Researcher: The target is a DUF4253 domain-containing protein from an unclassified Nocardioides, possibly just one domain of it. The binder is an antibody Fv, and numbering runs sequentially along each chain shown.

Target: MYSKPYDEMTRLEQKMFWAVREGAMLHELPMSEVDNPGSDNEVRWPAEQPEDCAGVLLRWFDEGLVGVMTTEDERDLPSAEARRVLADHEAWSSTHSLFITDSGDAALI

Starting design: VH: QVQLQQSGGGSVKPGGSLKLSCSASGFTVREYSMSWVRQTPEKRLEWVASMYAIGKIYYPDTVKGRFTISRDTVKNIVYLQMSSLRSEDTAMYYCVRRFNYFDYWGQGTTVTVSS VL: DVLLTQTPLSLPVSLGEQASISCRSSQSLVNSRSLNYFEWYLQKPGQSPKLLIYKASNRASGVPDRFSGSGSGTDFTLKISRVEAEDLGIYYCFQKRRGLFTFGGGTKLEIK

This is the structural model for those sequences.
Amino acid sequence: MYSKPYDEMTRLEQKMFWAVREGAMLHELPMSEVDNPGSDNEVRWPAEQPEDCAGVLLRWFDEGLVGVMTTEDERDLPSAEARRVLADHEAWSSTHSLFITDSGDAALI
Amino acid sequence: QVQLQQSGGGSVKPGGSLKLSCSASGFTVREYSMSWVRQTPEKRLEWVASMYAIGKIYYPDTVKGRFTISRDTVKNIVYLQMSSLRSEDTAMYYCVRRFNYFDYWGQGTTVTVSS
Amino acid sequence: DVLLTQTPLSLPVSLGEQASISCRSSQSLVNSRSLNYFEWYLQKPGQSPKLLIYKASNRASGVPDRFSGSGSGTDFTLKISRVEAEDLGIYYCFQKRRGLFTFGGGTKLEIK
Repeated sequence: MYSKPYDEMTRLEQKMFWAVREGAMLHELPMSEVDNPGSDNEVRWPAEQPEDCAGVLLRWFDEGLVGVMTTEDERDLPSAEARRVLADHEAWSSTHSLFITDSGDAALI
Repeated sequence: QVQLQQSGGGSVKPGGSLKLSCSASGFTVREYSMSWVRQTPEKRLEWVASMYAIGKIYYPDTVKGRFTISRDTVKNIVYLQMSSLRSEDTAMYYCVRRFNYFDYWGQGTTVTVSS
Repeated sequence: DVLLTQTPLSLPVSLGEQASISCRSSQSLVNSRSLNYFEWYLQKPGQSPKLLIYKASNRASGVPDRFSGSGSGTDFTLKISRVEAEDLGIYYCFQKRRGLFTFGGGTKLEIK
């Protein structure tokens, strides 16, 4: 059984973990992030590369842990279409969102 | 053990401002979605703000532009800055952690908005 | 916006009896994989709300098996097979479909 605890994830994997569990739209994935903005303890994290995000998501997709759905009506994409959408990171848009499967919910903790 | 300890409530007149605090222990607020949910005097529950682990922030239209959720990842505190308060904002405010569902709730902080 | 309508608003029962609470959604909460974006919460007197049921039918950790959730799409039910004194409080249904969170109006469970 595939399993990867959050504490064993790389930062890139942690970002993708949050994105999948929070249902992020694909165009949001190569995001930068800022902790404590405007304060003395502000931390800025650079954006991840789209191809690196796709690599993590494709690995989890191929293990059955994550999927892709339409954003507007939350209809799951067929497996082959979902895989093509994930691989084509240059075309990521707000029309598709991530979701975690039951297997992923159990494995990515 | 996970705990959410709240403070910062009180009474204000309409148009006033308050800042609520939620101190977390047993987990890092940076790593979870954090939300504020309020309970009206009529015992209705209403969601009013969320901040996702990745930093995205969402509000319902009823409070958008008046409420601001933020976090301090060094002190491990979540805040709700409330301004332009109205009488319908009178409620018990809960700080809540969400990991797939609302799994830990703070003890609640009362906000009263009245003339 | 999704509206959740709970019935009844007040539910008096005797200890040991079965209790049944209904929640109806104005929009479907089920996705194409038969997953329901639907939860039940209990707020006991003097306490904060706590999760009882997630994904319409799964009991949260530590919730006794006398609690069961059922339903899909727009019509959901919470049953308590044998009510105990510790079950007193207000029960809320909850949905998270389409990015907005809403709660039902609540059902107060009272012992006769």

What is the site like?

Modeller: It combines a helical stretch bearing target Phe17, Trp18, Arg21 and Glu22 with acidic residues elsewhere, including target Glu28, Asp35, Asp76 and Asp105. The antibody meets it with its binding loops, the CDRs, and some heavy-chain framework. All structures and binding outcomes here are computed predictions, not experimental measurements.

Researcher: What happens with heavy-chain p.Arg30Ser in CDR-H1 and p.Asn100Tyr in CDR-H3?

Modeller: Predicted binding is about the same, so the starting design stays. Heavy-chain Arg30 lies against target Trp18 and forms salt bridges with target Glu33 and Asp35, but sits near the like charge of target Arg11. Serine keeps no steady contact. Heavy-chain Tyr100 trades a hydrogen bond to target Arg21 for packing, while light-chain Tyr37 gains a hydrogen bond to that arginine's backbone. Losses and gains may cancel.

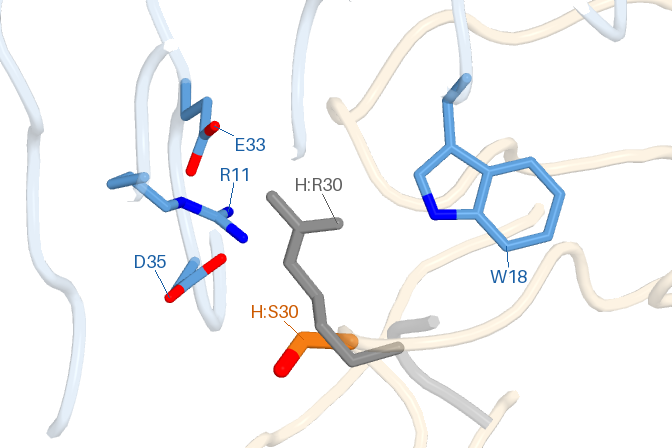
Heavy-chain p.Arg30Ser, with the old side chain gray, the new one orange, and target Arg11, Trp18, Glu33 and Asp35 blue. Dashes in these pictures mark polar contacts in a single prediction; some don't hold up in repeat predictions, and the text doesn't count them.

Researcher: And heavy-chain p.Phe99Leu in CDR-H3 with light-chain p.Arg97Tyr in CDR-L3?

Modeller: This mutant is predicted to leave binding essentially unchanged and is not kept. The phenylalanine touches target Phe17 and Arg21, whereas leucine meets target Tyr6, Phe17 and Trp18. Light-chain position 97 loses its salt bridge to target Glu74, and heavy-chain Ile54 leaves target Trp18. The leucine's hydrophobic contacts may offset those losses.

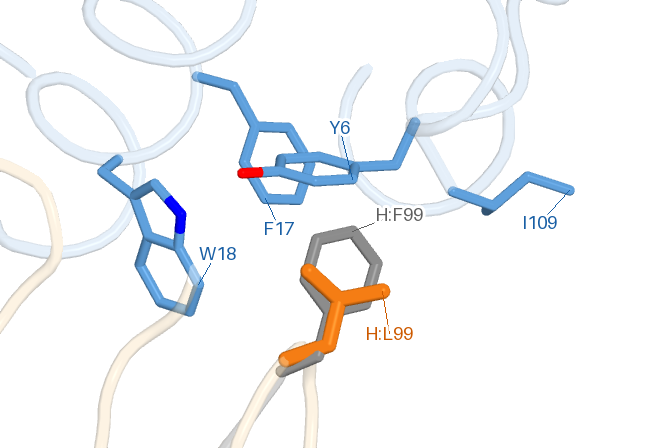
Heavy-chain p.Phe99Leu near target Tyr6, Phe17 and Trp18, with the old binder laid onto the new pose.

Researcher: What about heavy-chain p.Ile54Leu in CDR-H2 with light-chain p.Phe101Tyr in CDR-L3?

Modeller: The pair is predicted to improve binding, making this the best design so far. Isoleucine touches only target Trp18, while leucine also reaches target Lys15 and Ala19. Branching farther from the backbone may let it fit along the helix. Light-chain position 101 has no steady target contact either way, but neither mutation is isolated, so the credit stays with the pair. Both carry forward.

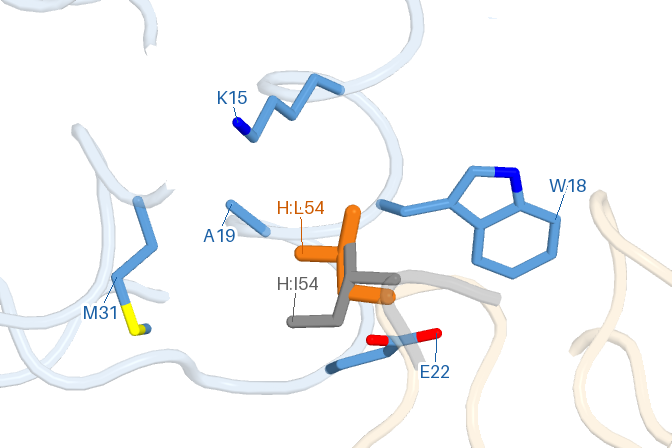
Heavy-chain p.Ile54Leu beside target Lys15, Trp18 and Ala19.

Researcher: On that background, what does heavy-chain p.Glu31Arg do in CDR-H1?

Modeller: It makes little difference to predicted binding, so glutamate stays. Arginine gives up a salt bridge to target Arg11 and a hydrogen bond to target Tyr6. In exchange, it rests against target Trp18 and hydrogen-bonds to the backbone of target Ile109, apparently an even trade.

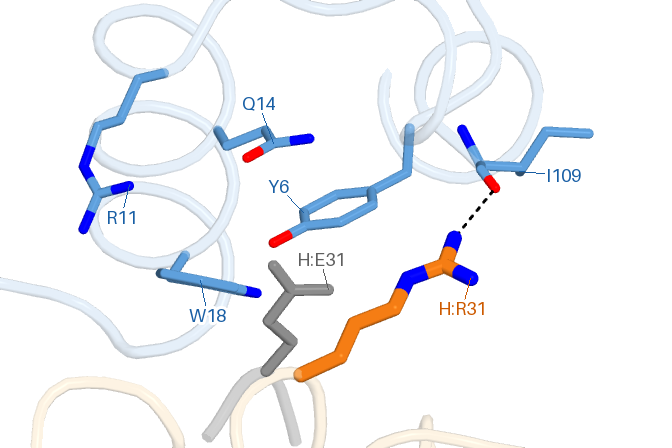
Heavy-chain p.Glu31Arg among target Tyr6, Arg11, Trp18 and Ile109.

Researcher: How does heavy-chain p.Tyr52Pro in CDR-H2 fare?

Modeller: It is predicted to impair binding. Proline still touches target Glu22, as tyrosine does, but heavy-chain Ala53 loses its backbone hydrogen bond to that glutamate, and heavy-chain Leu54 leaves target Ala19. Proline's constrained backbone may distort the loop, and new contacts elsewhere do not seem to compensate.

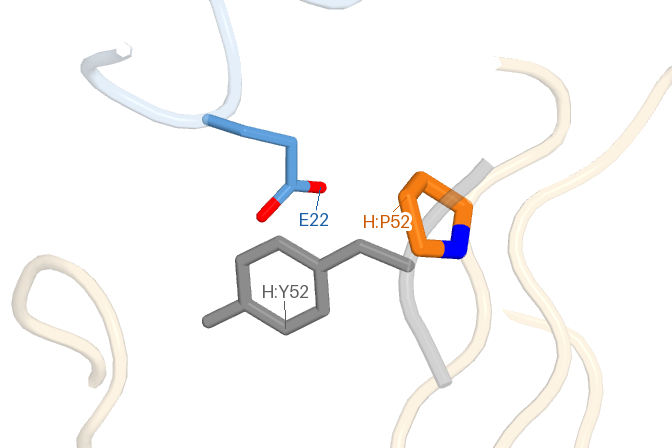
Heavy-chain p.Tyr52Pro beside target Glu22.

Researcher: What of heavy-chain p.Arg30Gln together with p.Tyr52Arg?

Modeller: Together they are predicted to impair binding severely. Glutamine drops the salt bridge to target Asp35, though heavy-chain Arg71 picks one up. Heavy-chain Arg52 touches target Glu22 without forming a salt bridge, despite their opposite charges. In the framework, heavy-chain Thr73 loses a hydrogen bond to target Asn36. This mutant alone cannot show which mutation is responsible.

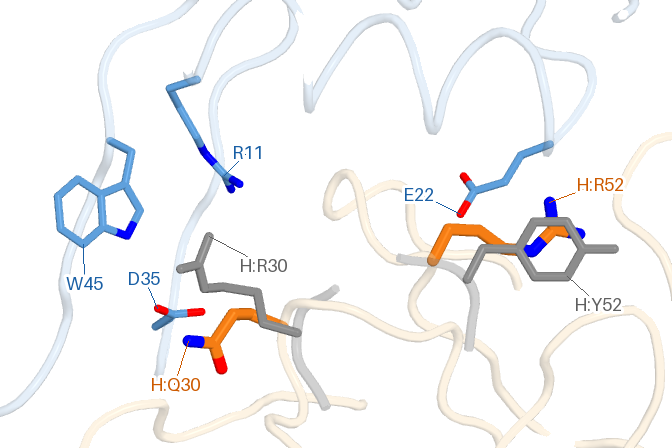
Heavy-chain p.Arg30Gln and p.Tyr52Arg with target Arg11, Glu22, Asp35 and Trp45.

Researcher: And light-chain p.Lys55Ile in CDR-L2?

Modeller: That mutation is predicted to impair binding greatly. Lysine forms a salt bridge with target Asp105, while isoleucine makes no lasting contact. Heavy-chain Asn100 also loses its hydrogen bond to the same aspartate. The likely cost is leaving an acidic group at the interface without these polar partners.

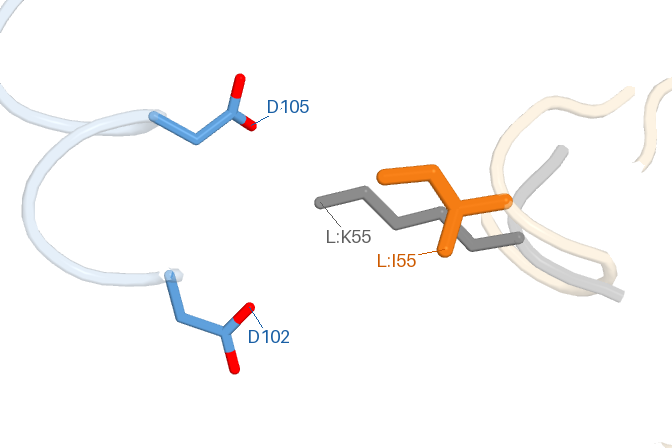
Light-chain p.Lys55Ile near target Asp102 and Asp105.

Researcher: What does light-chain p.Arg98Thr do in CDR-L3?

Modeller: The prediction is that it impairs binding. Arginine hydrogen-bonds to the backbone of target Gly23, and threonine bonds to that of target Glu22 instead. Heavy-chain Phe99 also exchanges contact with target Arg21 for target Tyr6. The shorter side chain may reach the target only at the price of less favorable contacts elsewhere.

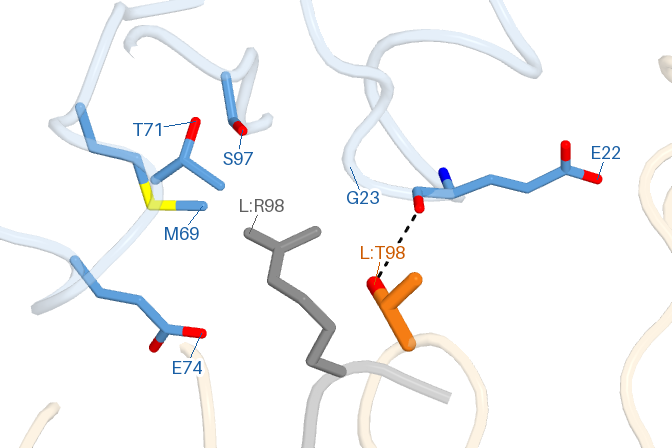
Light-chain p.Arg98Thr near target Glu22, Gly23 and Glu74.

Researcher: And light-chain p.Arg98Tyr at the same position?

Modeller: Tyrosine is predicted to impair binding sharply. The hydrogen bond to target Gly23 goes, the ring finds no steady partner, and heavy-chain Thr73 loses its hydrogen bonding to target Asn36. Taken with threonine, this suggests that the position suits arginine's flexible reach or positive charge.

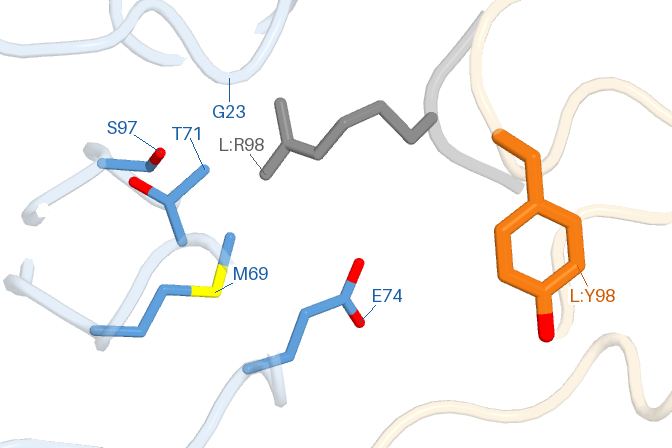
Light-chain p.Arg98Tyr near target Gly23, Met69 and Glu74.

Researcher: How about heavy-chain p.Arg30Met with p.Phe99Glu?

Modeller: This combination is predicted to impair binding. Methionine cannot keep the salt bridge to target Asp35 and only grazes that area. The phenylalanine lies against target Phe17, Trp18 and Arg21, whereas glutamate just brushes target Phe17, Trp18 and Glu22. A carboxylate plausibly suits this aromatic and acidic patch poorly, although the two mutations' effects cannot be separated.

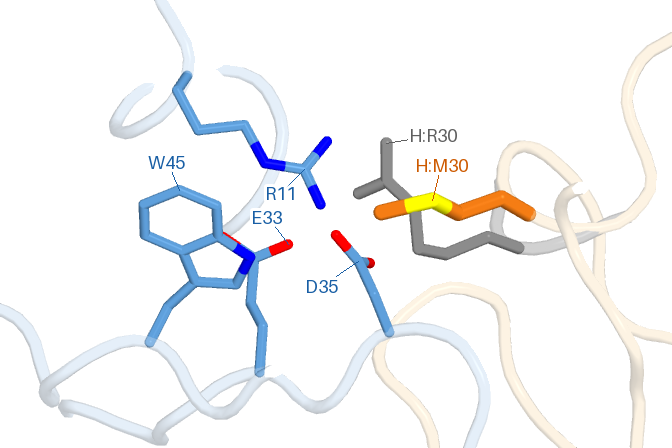
Heavy-chain p.Arg30Met with target Arg11, Glu33, Asp35 and Trp45.

Researcher: What follows from heavy-chain p.Ser33Asn in CDR-H1?

Modeller: Binding is predicted to be impaired. Serine has no steady target contact, and asparagine gains one with target Trp18. However, heavy-chain Ala53 loses its backbone hydrogen bond to target Glu22, and heavy-chain Leu54 and Phe99 part from target Ala19 and Arg21, respectively. The larger side chain may crowd its neighbors along the helix.

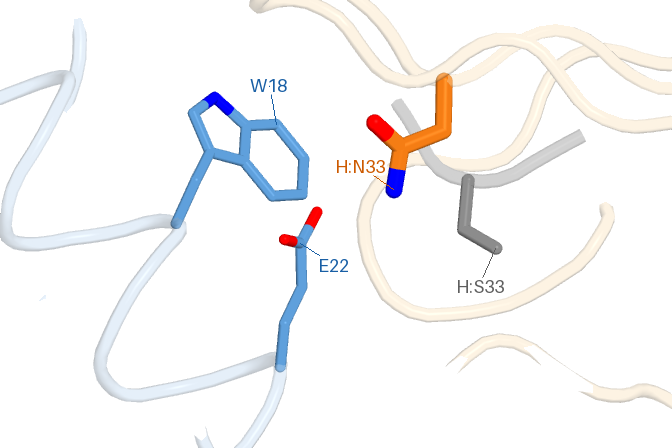
Heavy-chain p.Ser33Asn beside target Trp18 and Glu22.

Researcher: And heavy-chain p.Asn100Arg in CDR-H3?

Modeller: Arginine is predicted to improve binding, and this mutant becomes the best design so far. Asparagine hydrogen-bonds to target Arg21 and Asp105. Arginine lies along that aspartate, forms a salt bridge with it and hydrogen-bonds to its backbone. This fuller engagement seems to outweigh having a positive charge close to target Arg21.

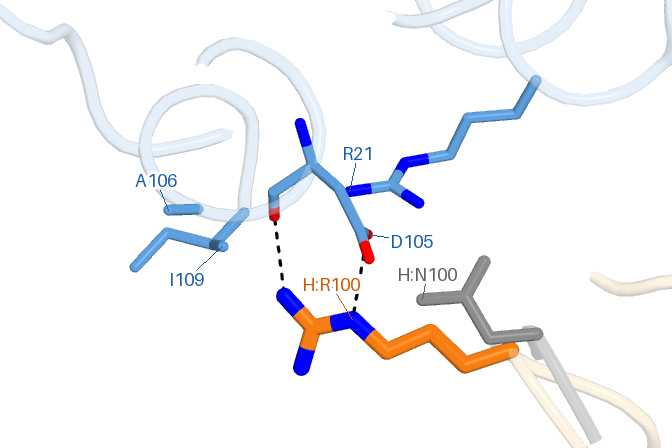
Heavy-chain p.Asn100Arg with target Arg21, Asp105, Ala106 and Ile109.

Researcher: From there, what does heavy-chain p.Arg100Ser do?

Modeller: It is predicted to impair binding strongly. Serine removes the like-charge pairing with target Arg21 and hydrogen-bonds to it, but gives up all of this position's contact with target Asp105. Reaching the aspartate appears to matter more than relieving the repulsion.

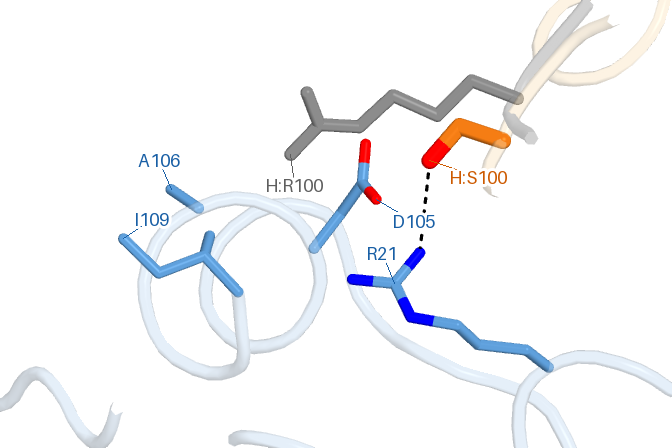
Heavy-chain p.Arg100Ser near target Arg21 and Asp105.

Researcher: What about heavy-chain p.Tyr52Met?

Modeller: A large impairment of binding is predicted. Methionine keeps tyrosine's contact with target Glu22, while heavy-chain Phe99 leaves target Arg21 and meets target Ile109. These modest changes do not explain so large an effect, though a flexible chain may support the loop less well than a rigid ring.

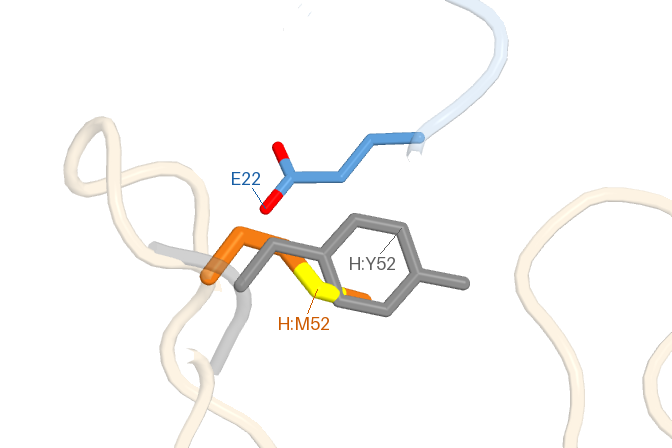
Heavy-chain p.Tyr52Met beside target Glu22.

Researcher: And heavy-chain p.Arg100Leu with light-chain p.Tyr37Pro in CDR-L1?

Modeller: The two are predicted to impair binding. Leucine rests against target Arg21 and abandons target Asp105. Light-chain position 37 has no steady target contact before or after, although proline could reshape its loop. The antibody also shifts on the target, and heavy-chain Ala53 loses its backbone hydrogen bond to target Glu22. Either mutation could contribute.

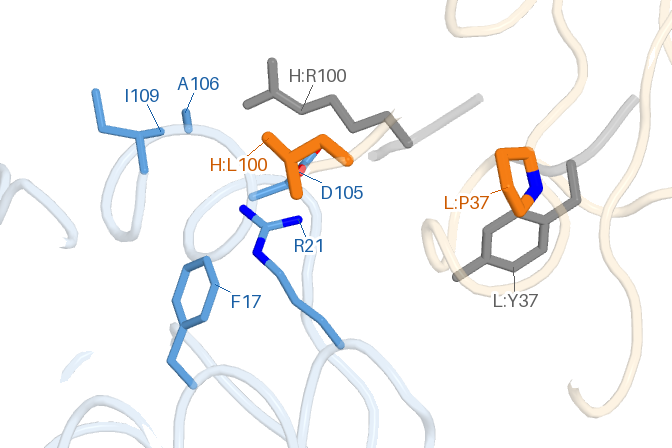
Heavy-chain p.Arg100Leu and light-chain p.Tyr37Pro with target Phe17, Arg21 and Asp105.

Researcher: What does heavy-chain p.Tyr52Arg do by itself?

Modeller: Alone, it is predicted to impair binding severely. Arginine touches target Glu22 as tyrosine does, again without a salt bridge, so the contacts leave the result unexplained. It does suggest that this mutation could account for the earlier loss alongside heavy-chain p.Arg30Gln. Proline, methionine and arginine all lack tyrosine's ring and hydroxyl, either of which may matter.

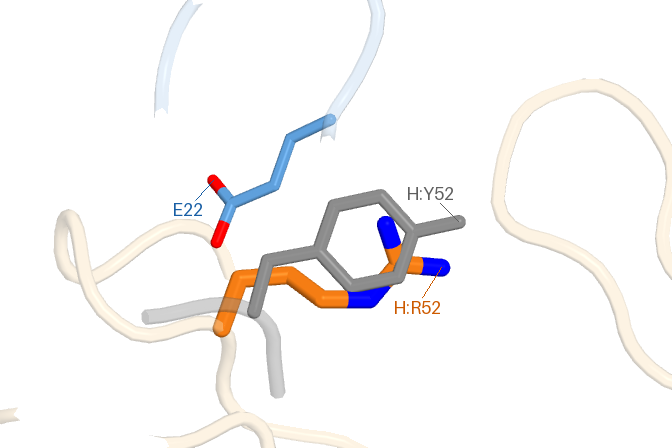
Heavy-chain p.Tyr52Arg beside target Glu22.

Researcher: Which design is best overall?

Modeller: The one carrying heavy-chain p.Ile54Leu and p.Asn100Arg with light-chain p.Phe101Tyr. Together they are predicted to improve binding greatly over the start, and the interface is modelled with confidence.

Final design: VH: QVQLQQSGGGSVKPGGSLKLSCSASGFTVREYSMSWVRQTPEKRLEWVASMYALGKIYYPDTVKGRFTISRDTVKNIVYLQMSSLRSEDTAMYYCVRRFRYFDYWGQGTTVTVSS VL: DVLLTQTPLSLPVSLGEQASISCRSSQSLVNSRSLNYFEWYLQKPGQSPKLLIYKASNRASGVPDRFSGSGSGTDFTLKISRVEAEDLGIYYCFQKRRGLYTFGGGTKLEIK

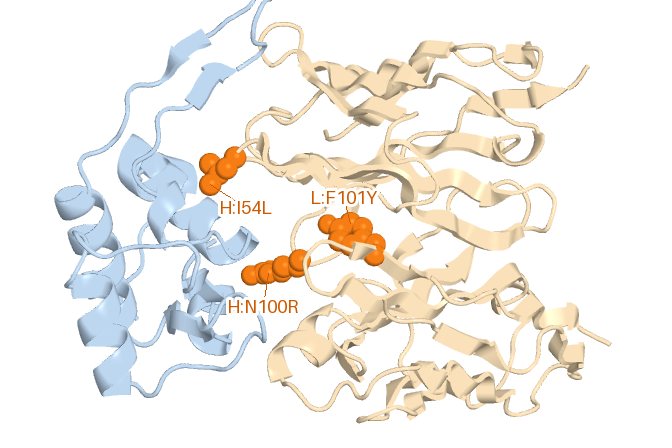
The whole final complex, with the target pale blue, the binder pale orange and the side chains that differ from the start as orange spheres.

Researcher: So what does this target want from a binder?

Modeller: The predictions favor long, positive side chains around target Asp105, namely light-chain Lys55 and heavy-chain Arg100. Along the helix bearing target Trp18 and Glu22, they favor tyrosine at heavy-chain 52 and a small residue at heavy-chain 33. Hydrophobic side chains appear to suit heavy-chain 54 and 99, though that evidence comes from paired mutations. Arginine is preferred at light-chain 98, where it reaches the target backbone, at Glu72 in the final design.

Salt bridges from heavy-chain Arg30, Lys56 and Arg71 and light-chain Arg33 also meet the target's acidic residues. Of these, only heavy-chain Arg30 is varied, and never alone, so their individual worth is uncertain. Heavy-chain 31 tolerates either glutamate or arginine.

The predictions argue against taking partners away from target Asp105, enlarging heavy-chain Ser33 to asparagine, or putting threonine or tyrosine at light-chain 98. They also disfavor replacing heavy-chain Tyr52, even with a charge that looks complementary to target Glu22.